# Designing a Minibinder Against a Bacterial Cupin Domain Protein

The surface covered by the binder ran across several strands of a bacterial cupin domain-containing protein, the neighbouring loops and a helix near its N-terminus. It combined a patch of aromatic and aliphatic side chains with a polar, partly acidic rim.

Target sequence: MGATADWTVSFELSGEARRAALERADAVLRSWGLVMPPGEPLVLHFGLGEFERIGEIEYWIVNDTDNRYCGKFLFLFDGQRCPSHCHGAKDETFFIVRGNVAMTVDGEERLLRPGDVLKMPPGRVHTFAAVGGPALVLEVSLPSVQGDNFFDDRRIGAEGVI

Starting design, an 84-residue minibinder: MAETVSEAFEEFLDRRRAQLSDRLLRELRALLDELRRAGEELGDKEKVREVAERIEEVFEERGMSFKFEYDEDGDIVRMDFLVI

Predicted starting complex, target first:
């Protein structure tokens, strides 16, 4: 065990707050007639402790590091934001399944609606939030791996890196 | 509720299956069997640690972070997995 770095142990809600968030998201998903993939979702506050403002819920379809592909759903409550970041290696594409998303890419904001597709190559700094209601985004990409998420907010992870 | 490290690791693999490829799962389930034998059948704390470290290496080989955490007696008390 190294003593050189100390980053937060948990980026997720836990306990009752986690259960309540998942119940709220499930109610929305059911109202849309959607079923999420099985398995345990991630309920992320990114270590900032402000889940309702900066956070998201991730429902994972697959992360195949051997055959090199990944798919997951990102759920955002109304006004909830995924914090600004880029990837070093992960090439990804977003597809808006439900709701509207204000997507900022390299400082320029655009509104995405259900059916919109947006490619996000490595190095492209982006942040996004659900507007006018909750939203669901499908992300397809190269594999998700540790050390490939570079956040502008250096409080996240180890000096902005997860 | 898991009572042993091998039970806890088995539950973890089930919960995180979507984030683990079929090949990775096969390797990890083989290590789970070794972990169970070392800890539950033999009570061999040194072997448990060796298997635990091999599990960590298998994740690292795929760019993933998985760590066992130990108490002062050298017993595993937590597992941390972080891929987002």
């Amino acid at each position: 065990m190294g003593a050189t770095a100390d980053w937060t142990v948990s980026f997720e809600l836990s306990g009752e707050a986690r259960r309540a968030a998942l119940e709220r998201a499930d109610a929305v998903l059911r109202s849309w007639g959607l079923v999420m993939p099985p398995g345990e979702p991630l309920v992320l506050h990114f270590g900032l402790g402000e889940f309702e403002r900066i956070g998201e819920i991730e429902y994972w379809i697959v992360n195949d590091t051997d055959n090199r592909y990944c798919g997951k759903f990102l759920f955002l409550f109304d006004g909830q934001r995924c914090p600004s970041h880029c990837h070093g290696a992960k090439d990804e594409t977003f597809f808006i399944v439900r709701g509207n998303v204000a997507m900022t890419v390299d400082g320029e904001e655009r509104l995405l609606r259900p059916g919109d597709v947006l490619k996000m190559p490595p190095g492209r700094v982006h942040t996004f939030a659900a507007v006018g209601g909750p939203a669901l985004v499908l992300e397809v990409s190269l594999p998700s791996v540790q050390g490939d998420n570079f956040f502008d907010d250096r409080r996240i992870g180890a000096e902005g890196v997860i | 509720m898991a009572e042993t490290v091998s039970e806890a690791f088995e539950e973890f693999l089930d919960r995180r299956r979507a984030q683990l490829s079929d090949r990775l799962l096969r390797e990890l389930r083989a290590l789970l069997d070794e972990l169970r034998r070392a800890g539950e059948e033999l009570g061999d704390k040194e072997k448990v640690r060796e298997v635990a470290e091999r599990i960590e290496e298998v994740f690292e080989e795929r760019g993933m972070s998985f760590k066992f955490e130990y108490d002062e007696d050298g017993d595993i008390v937590r597992m941390d997995f972080l891929v987002i």

All structures and outcomes here are computed predictions, not laboratory measurements.

In the starting design, the binder's first helix lay against the target's Glu12, Glu40, Trp60 and Asn63, while the binder's Ser21, Arg23 and Arg62 met the target's Asp66. The binder's C-terminal residues reached a hydrophobic region that included the target's Phe11, Leu44, Phe46 and Ile162. Each trial altered the best design so far, called the reference, and was compared with it.

## Trial 1: Q19H and I84F

The binder's Gln19, in the first helix, rested on the target's Trp60, and its terminal Ile84 lay against the target's Leu44, Phe46, Phe151 and Ile162. With Q19H and I84F, the design was a better predicted binder and became the reference.

His19 stayed on Trp60 and added packing and a hydrogen bond with the target's Asn63. Phe84 kept the isoleucine's partners, reached the target's Phe11 and Leu42, and hydrogen-bonded through its backbone to the target's Lys72 and Ser144. A larger hydrophobic group and a new polar link could both have helped, so neither change could be credited alone.

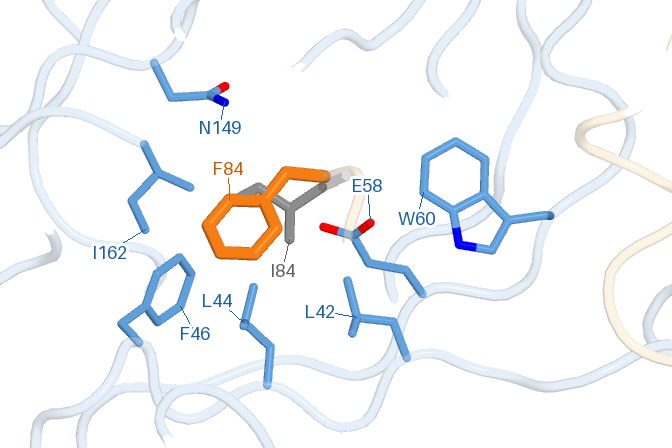
I84F near the target's Leu42, Leu44, Phe46 and Ile162, with the old side chain gray, the new one orange and target residues blue. Here and below, any dashes link polar atoms that lie close in one sampled model; a bond that most other predictions lack is treated as absent in the text.

## Trial 2: L82F

Leu82, on the binder's second strand, touched the target's Thr8 and Phe11. L82F made the design more likely to bind, by the model, and was carried forward.

Phe82 lay against the target's Phe11, Glu12, Leu42, Leu44 and Ile162, and the binder's Phe84 gained contact with the target's His85. The broad, nonpolar ring probably covered this largely hydrophobic patch more fully than leucine had.

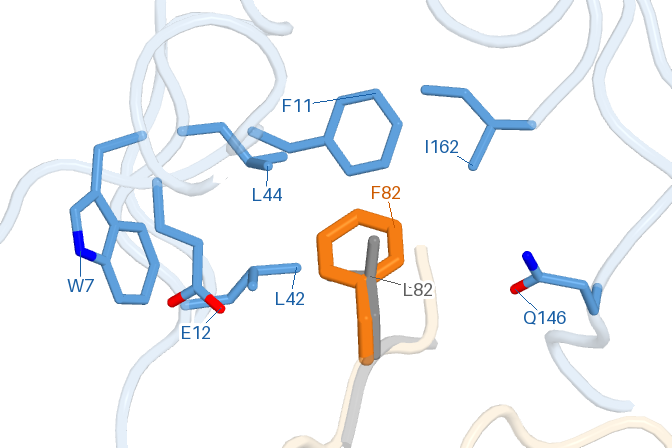
L82F beside the target's Phe11, Glu12, Leu42, Leu44 and Ile162.

## Trial 3: H19S and L24F

The binder's His19 sat against the target's Trp60 and Asn63, hydrogen-bonding to the latter, while Leu24 in the second helix only grazed the target's Asp66. Combining H19S with L24F gave a far poorer predicted binder, and the reference was kept.

Ser19 touched the target's Val62 instead of Trp60 and bonded to Asn63 only through the backbone, while the binder's Ala18 lost its own backbone bond there. Phe24 remained peripheral. Removal of the histidine ring was the likelier cause, although it was not tested separately.

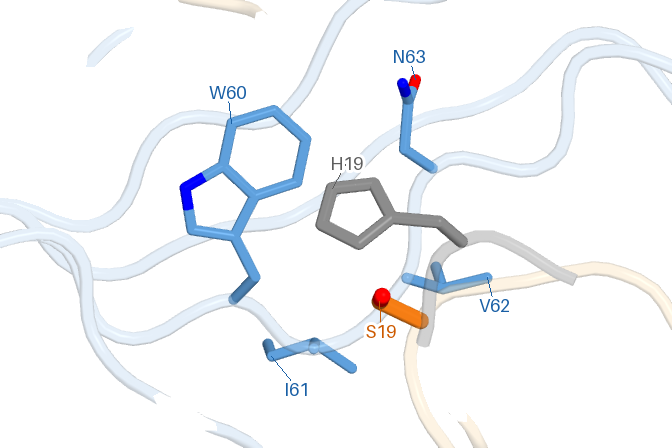
H19S with the target's Trp60, Val62 and Asn63.

## Trial 4: R62T

Arg62, in the binder's third helix, leaned on the target's Thr65 and formed a salt bridge with its Asp66. By the model, R62T left the design much less likely to bind, and it was discarded.

Thr62 merely brushed the target's Val145, and the binder's His19 lost its side-chain bond to the target's Asn63. Short and uncharged, threonine apparently could not replace the arginine's hold on the acidic loop.

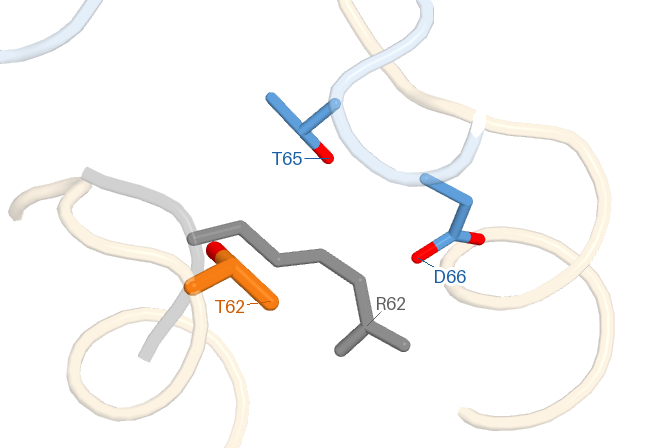
R62T near the target's Thr65 and Asp66.

## Trial 5: K67V

Lys67, on the binder's first strand, had no lasting contact with the target. The K67V variant was about as good a predicted binder as the reference, which stayed in place. Val67 only skimmed the target's Trp7, probably burying too little surface to matter.

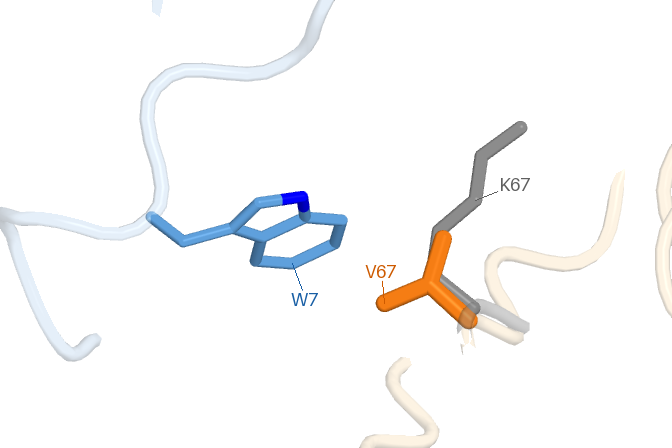
K67V near the target's Trp7.

## Trial 6: F82Y

The binder's Phe82 covered the target's Phe11, Glu12, Leu42, Leu44 and Ile162. F82Y, which added a hydroxyl group to the ring, produced a poorer predicted binder and was not retained.

Tyr82 left that patch for the target's Trp7. The binder's Phe84 moved onto part of the vacated surface, giving up the target's His85, Phe151 and backbone bond with Lys72. The hydroxyl was probably too polar or too bulky for the original site.

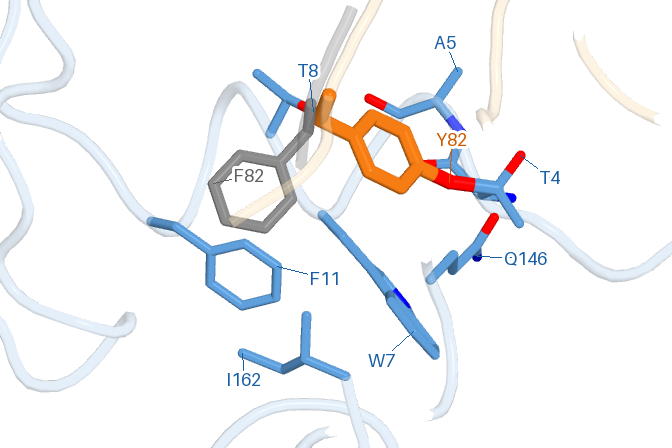
F82Y with the target's Trp7, Phe11 and Ile162.

## Trial 7: E40D

The binder's own Glu40, in its second helix, made no consistent contact with the target. After E40D the design was about equally likely to bind, by the model, so the reference stood. The shorter side chain kept its charge and likewise stayed clear of the interface.

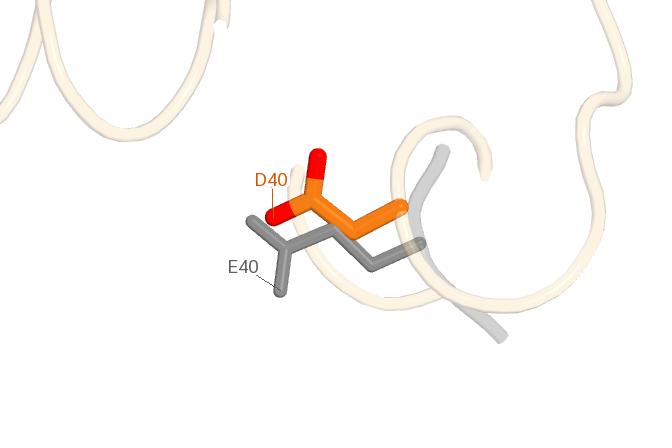
E40D, with no target residue close enough to be drawn.

## Trial 8: A18F and V83A

Ala18, in the binder's first helix, touched the target's Trp60 and shared a backbone hydrogen bond with its Asn63. The binder's Val83, in the C-terminal loop, lay against the target's Trp60, Ser144 and Val145. A far poorer predicted binder resulted from A18F with V83A, and both were dropped.

The binder shifted on the target. Phe18 met the target's Pro38, Ala83 retained only Trp60, and the binder's Arg15 and His19 lost hydrogen bonds to the target's Glu40 and Asn63, respectively. Crowding at position 18, lost packing at 83, or both could have been responsible.

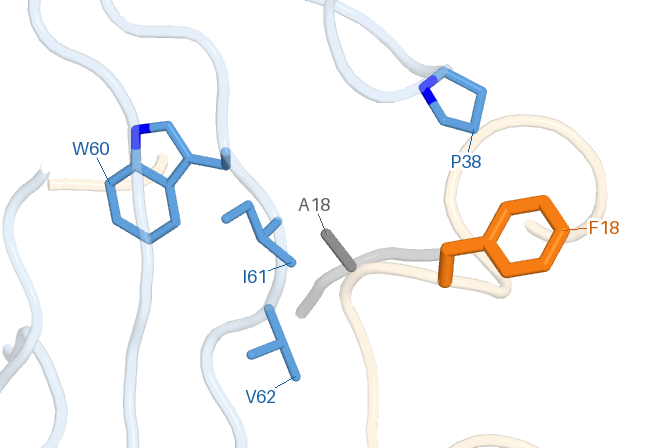
A18F near the target's Pro38, Trp60 and Val62.

## Trial 9: L24D and S65Q

The binder's Leu24 lay at the fringe of the target's Asp66, and its Ser65, on the first strand, touched the target's Gln146. With L24D and S65Q the design was less likely to bind, by the model, and was set aside.

Gln65 added a hydrogen bond to Gln146 and reached the target's Trp7. However, Asp24 put a negative charge near Asp66, and the binder's Arg62 came off the target's Thr65. Repulsion may have outweighed the new contacts, though the two changes were not separated.

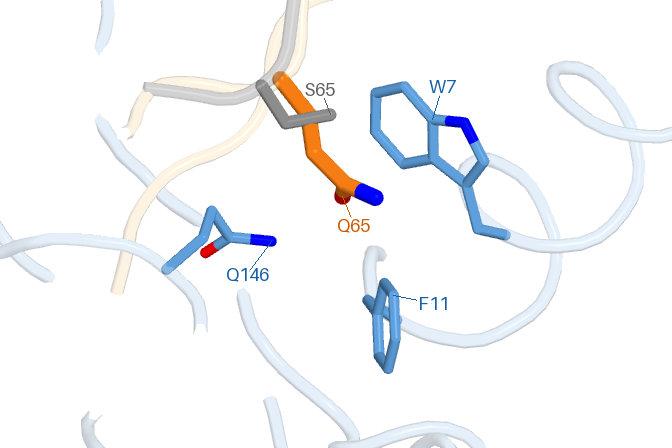
S65Q beside the target's Trp7, Phe11 and Gln146.

## Trial 10: F68Y

Phe68, on the binder's first strand, did not regularly meet the target. F68Y gave neither a better nor a poorer predicted binder and was not adopted. Tyr68 also stayed out of contact, so its hydroxyl had no evident role at the interface.

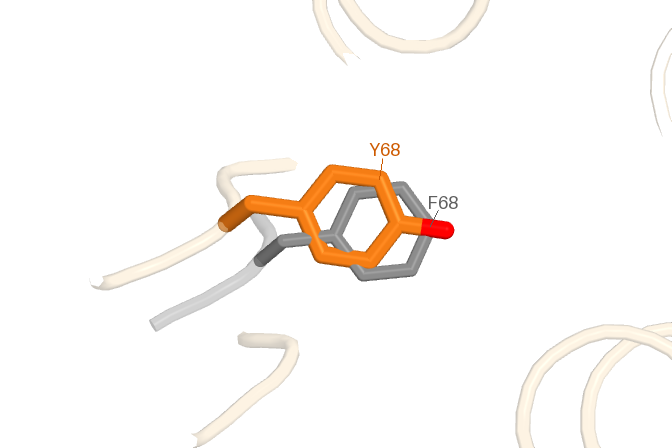
F68Y, with no target residue within drawing range.

## Trial 11: S21D

Ser21, in the loop after the binder's first helix, touched and hydrogen-bonded to the target's Asp66. The model judged the S21D variant far less likely to bind, and the serine was kept.

Asp21 hydrogen-bonded to the target's Thr65 instead, but sat close to the like charge of its Asp64. The binder's His19 also lost its side-chain hold on the target's Asn63. Exchanging a hydrogen-bond donor for a carboxylate probably cost more beside this acidic loop than the new bonds returned.

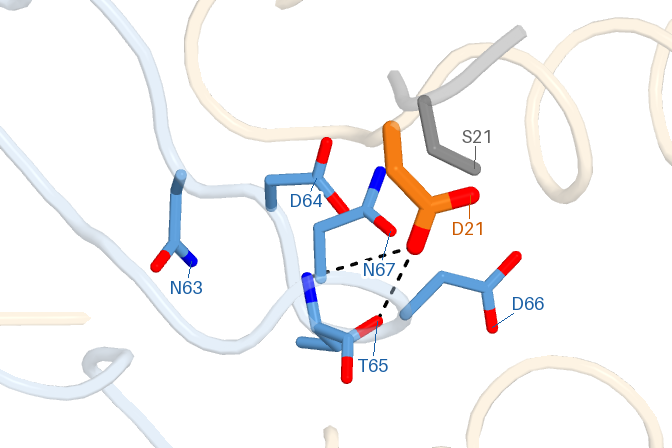
S21D beside the target's Asp64, Thr65 and Asp66.

## Trial 12: R23N and F82I

In the reference, Arg23 of the binder's second helix had only fleeting contact with the target's Asp66, whereas Phe82 lay on the patch around the target's Phe11 and Leu42. R23N and F82I together yielded a poorer predicted binder, and neither was kept.

Asn23 remained marginal, and Ile82 scarcely reached the target's Gln146 and Ile162. The binder's Phe84 again moved toward Phe11, leaving the target's His85, Asn149 and Phe151. Like leucine, isoleucine seemed to cover the patch less well than phenylalanine, although losing the charge at 23 may also have contributed.

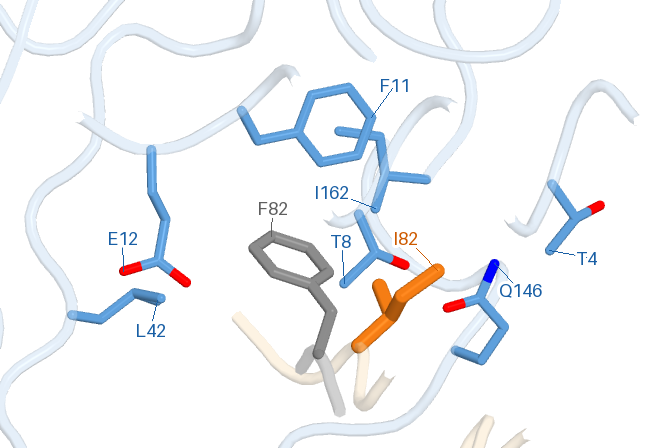
F82I with the target's Phe11, Leu42, Gln146 and Ile162.

## Trial 13: D80N

Asp80, on the binder's second strand, had no regular partner on the target. D80N left the design roughly as likely to bind, by the model, and the reference was unchanged. Asn80 just reached the target's Thr8, and the binder's Phe84 lost contact with the target's His85. Neither difference appeared to matter much.

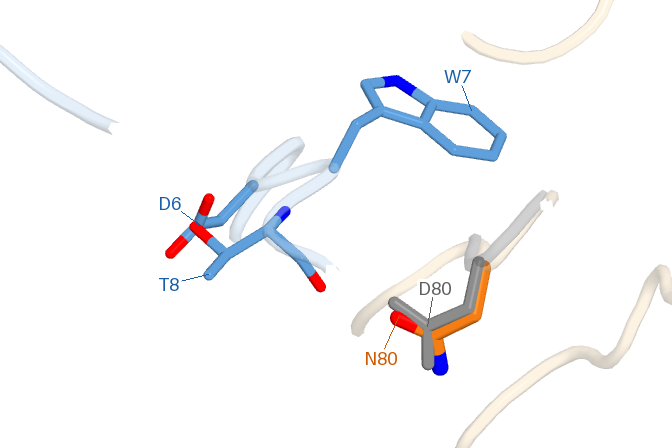
D80N near the target's Asp6, Trp7 and Thr8.

## Trial 14: H19Y

The binder's His19 combined packing on the target's Trp60 and Asn63 with a hydrogen bond to Asn63. H19Y made a poorer predicted binder, so histidine remained.

Tyr19 still touched both residues but hydrogen-bonded to Trp60 instead, and the binder's Arg15 no longer packed against the target's Glu40. A ring alone was apparently insufficient. Histidine's compact shape and well-placed nitrogen probably suited the site better.

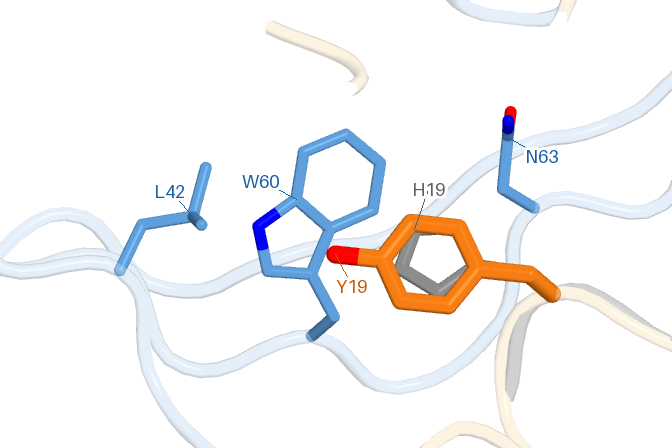
H19Y with the target's Leu42, Trp60 and Asn63.

## Trial 15: R37D

Arg37, in the binder's second helix, lay outside the interface. Reversing its charge with R37D gave a comparable predicted binder, which did not replace the reference. Asp37 found no target partner either, and was presumably too distant for its charge to count.

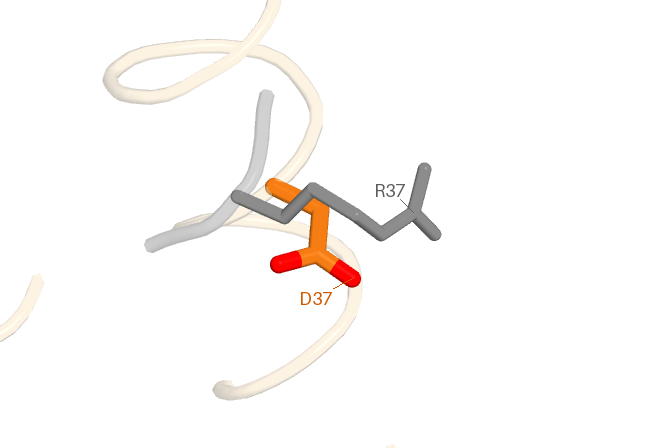
R37D, with no target residue near enough to show.

## Trial 16: R17P

Arg17 belonged to the binder's first helix but made no sustained contact with the target. By the model, the design was no more or less likely to bind after R17P, and the change was not carried forward.

Pro17 brushed the target's Gly39. The binder's Ala18 gained the target's Val62, while its Arg15 lost packing on the target's Glu40. Proline often disrupts helices, and the contacts did not explain why it was tolerated here.

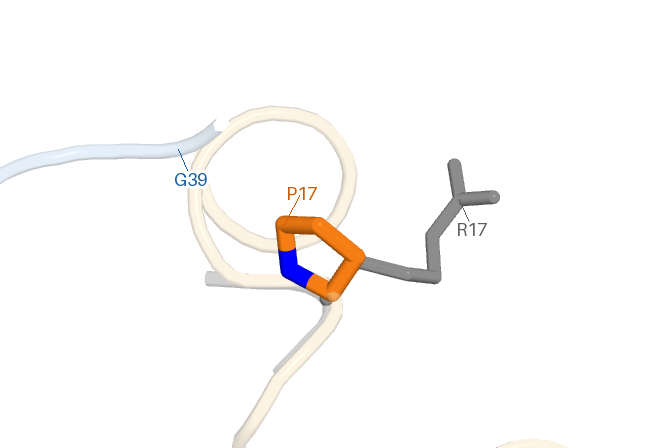
R17P near the target's Gly39.

## Trial 17: R23Q and F84H

The binder's Arg23 grazed the target's Asp66. Its Phe84 lay against the target's Leu44, Phe46, His85, Asn149 and Phe151, with a backbone hydrogen bond to Lys72. The variant carrying R23Q and F84H was a much poorer predicted binder and was rejected.

Gln23 settled against Asp66. His84 bonded to the target's Glu58 and, through its backbone, Ser144, but packed only on Leu44 and Phe46. The binder's Arg15 and His19 also lost hydrogen bonds. A smaller, polar ring in a largely hydrophobic site was a plausible cause, though R23Q could not be excluded.

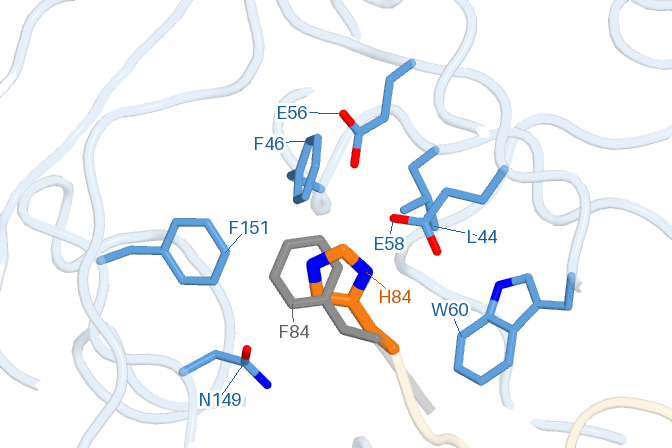
F84H among the target's Leu44, Phe46, Glu58, Asn149 and Phe151.

## Trial 18: R49N

Arg49, in the binder's third helix, held no steady contact with the target. R49N produced an essentially equivalent predicted binder, leaving the reference as it was. Asn49 also made no contact, consistent with a position that contributed little to the interface.

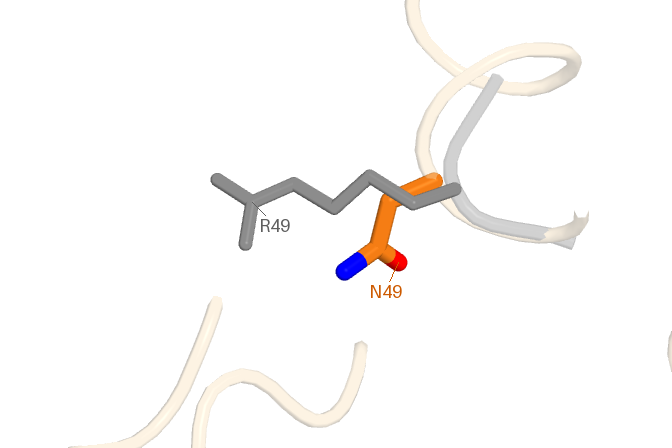
R49N, with no target residue close enough to appear.

## The final design and what the target favors

The best design overall was the reference established in trial 2, carrying Q19H, I84F and L82F. It was a far better predicted binder than the starting design, and its interface was modelled with confidence.

Final sequence: MAETVSEAFEEFLDRRRAHLSDRLLRELRALLDELRRAGEELGDKEKVREVAERIEEVFEERGMSFKFEYDEDGDIVRMDFFVF

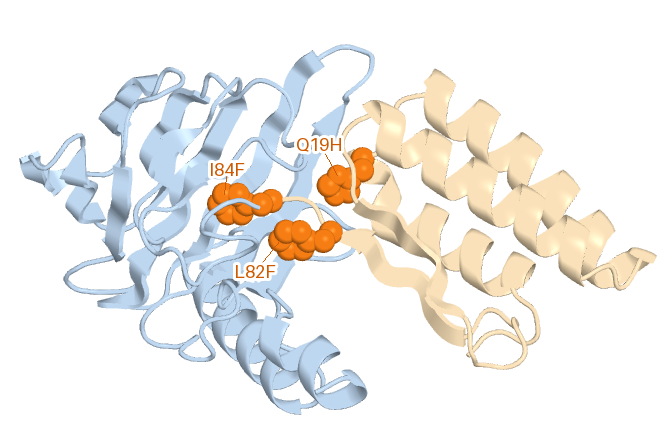
The final complex, with the target pale blue, the binder pale orange and side chains that differ from the start as orange spheres.

The predictions favored large, nonpolar rings at the binder's C-terminus. Phe82 covered the target's Phe11, Leu42, Leu44 and Ile162, and Phe84 occupied the adjoining site by Phe46 and Phe151, with the binder's Val83 between them. Designs with leucine, tyrosine or isoleucine at 82, or histidine at 84, fared less well, although the last two came with a second change.

Beside the target's Trp60 and Asn63, the model favored a compact ring able to hydrogen-bond, the binder's His19, next to a small Ala18. At the target's acidic Asp64–Asp66 loop, it favored a small neutral donor at binder position 21 and a long, positive side chain at 62. The binder's Arg15 and Arg16 similarly paired with the target's Glu40, though neither was varied.

The predictions therefore argued against placing negative charge near that loop, shortening Arg62, or making the C-terminal rings smaller or more polar. The changes tried at binder positions outside the interface made little predicted difference.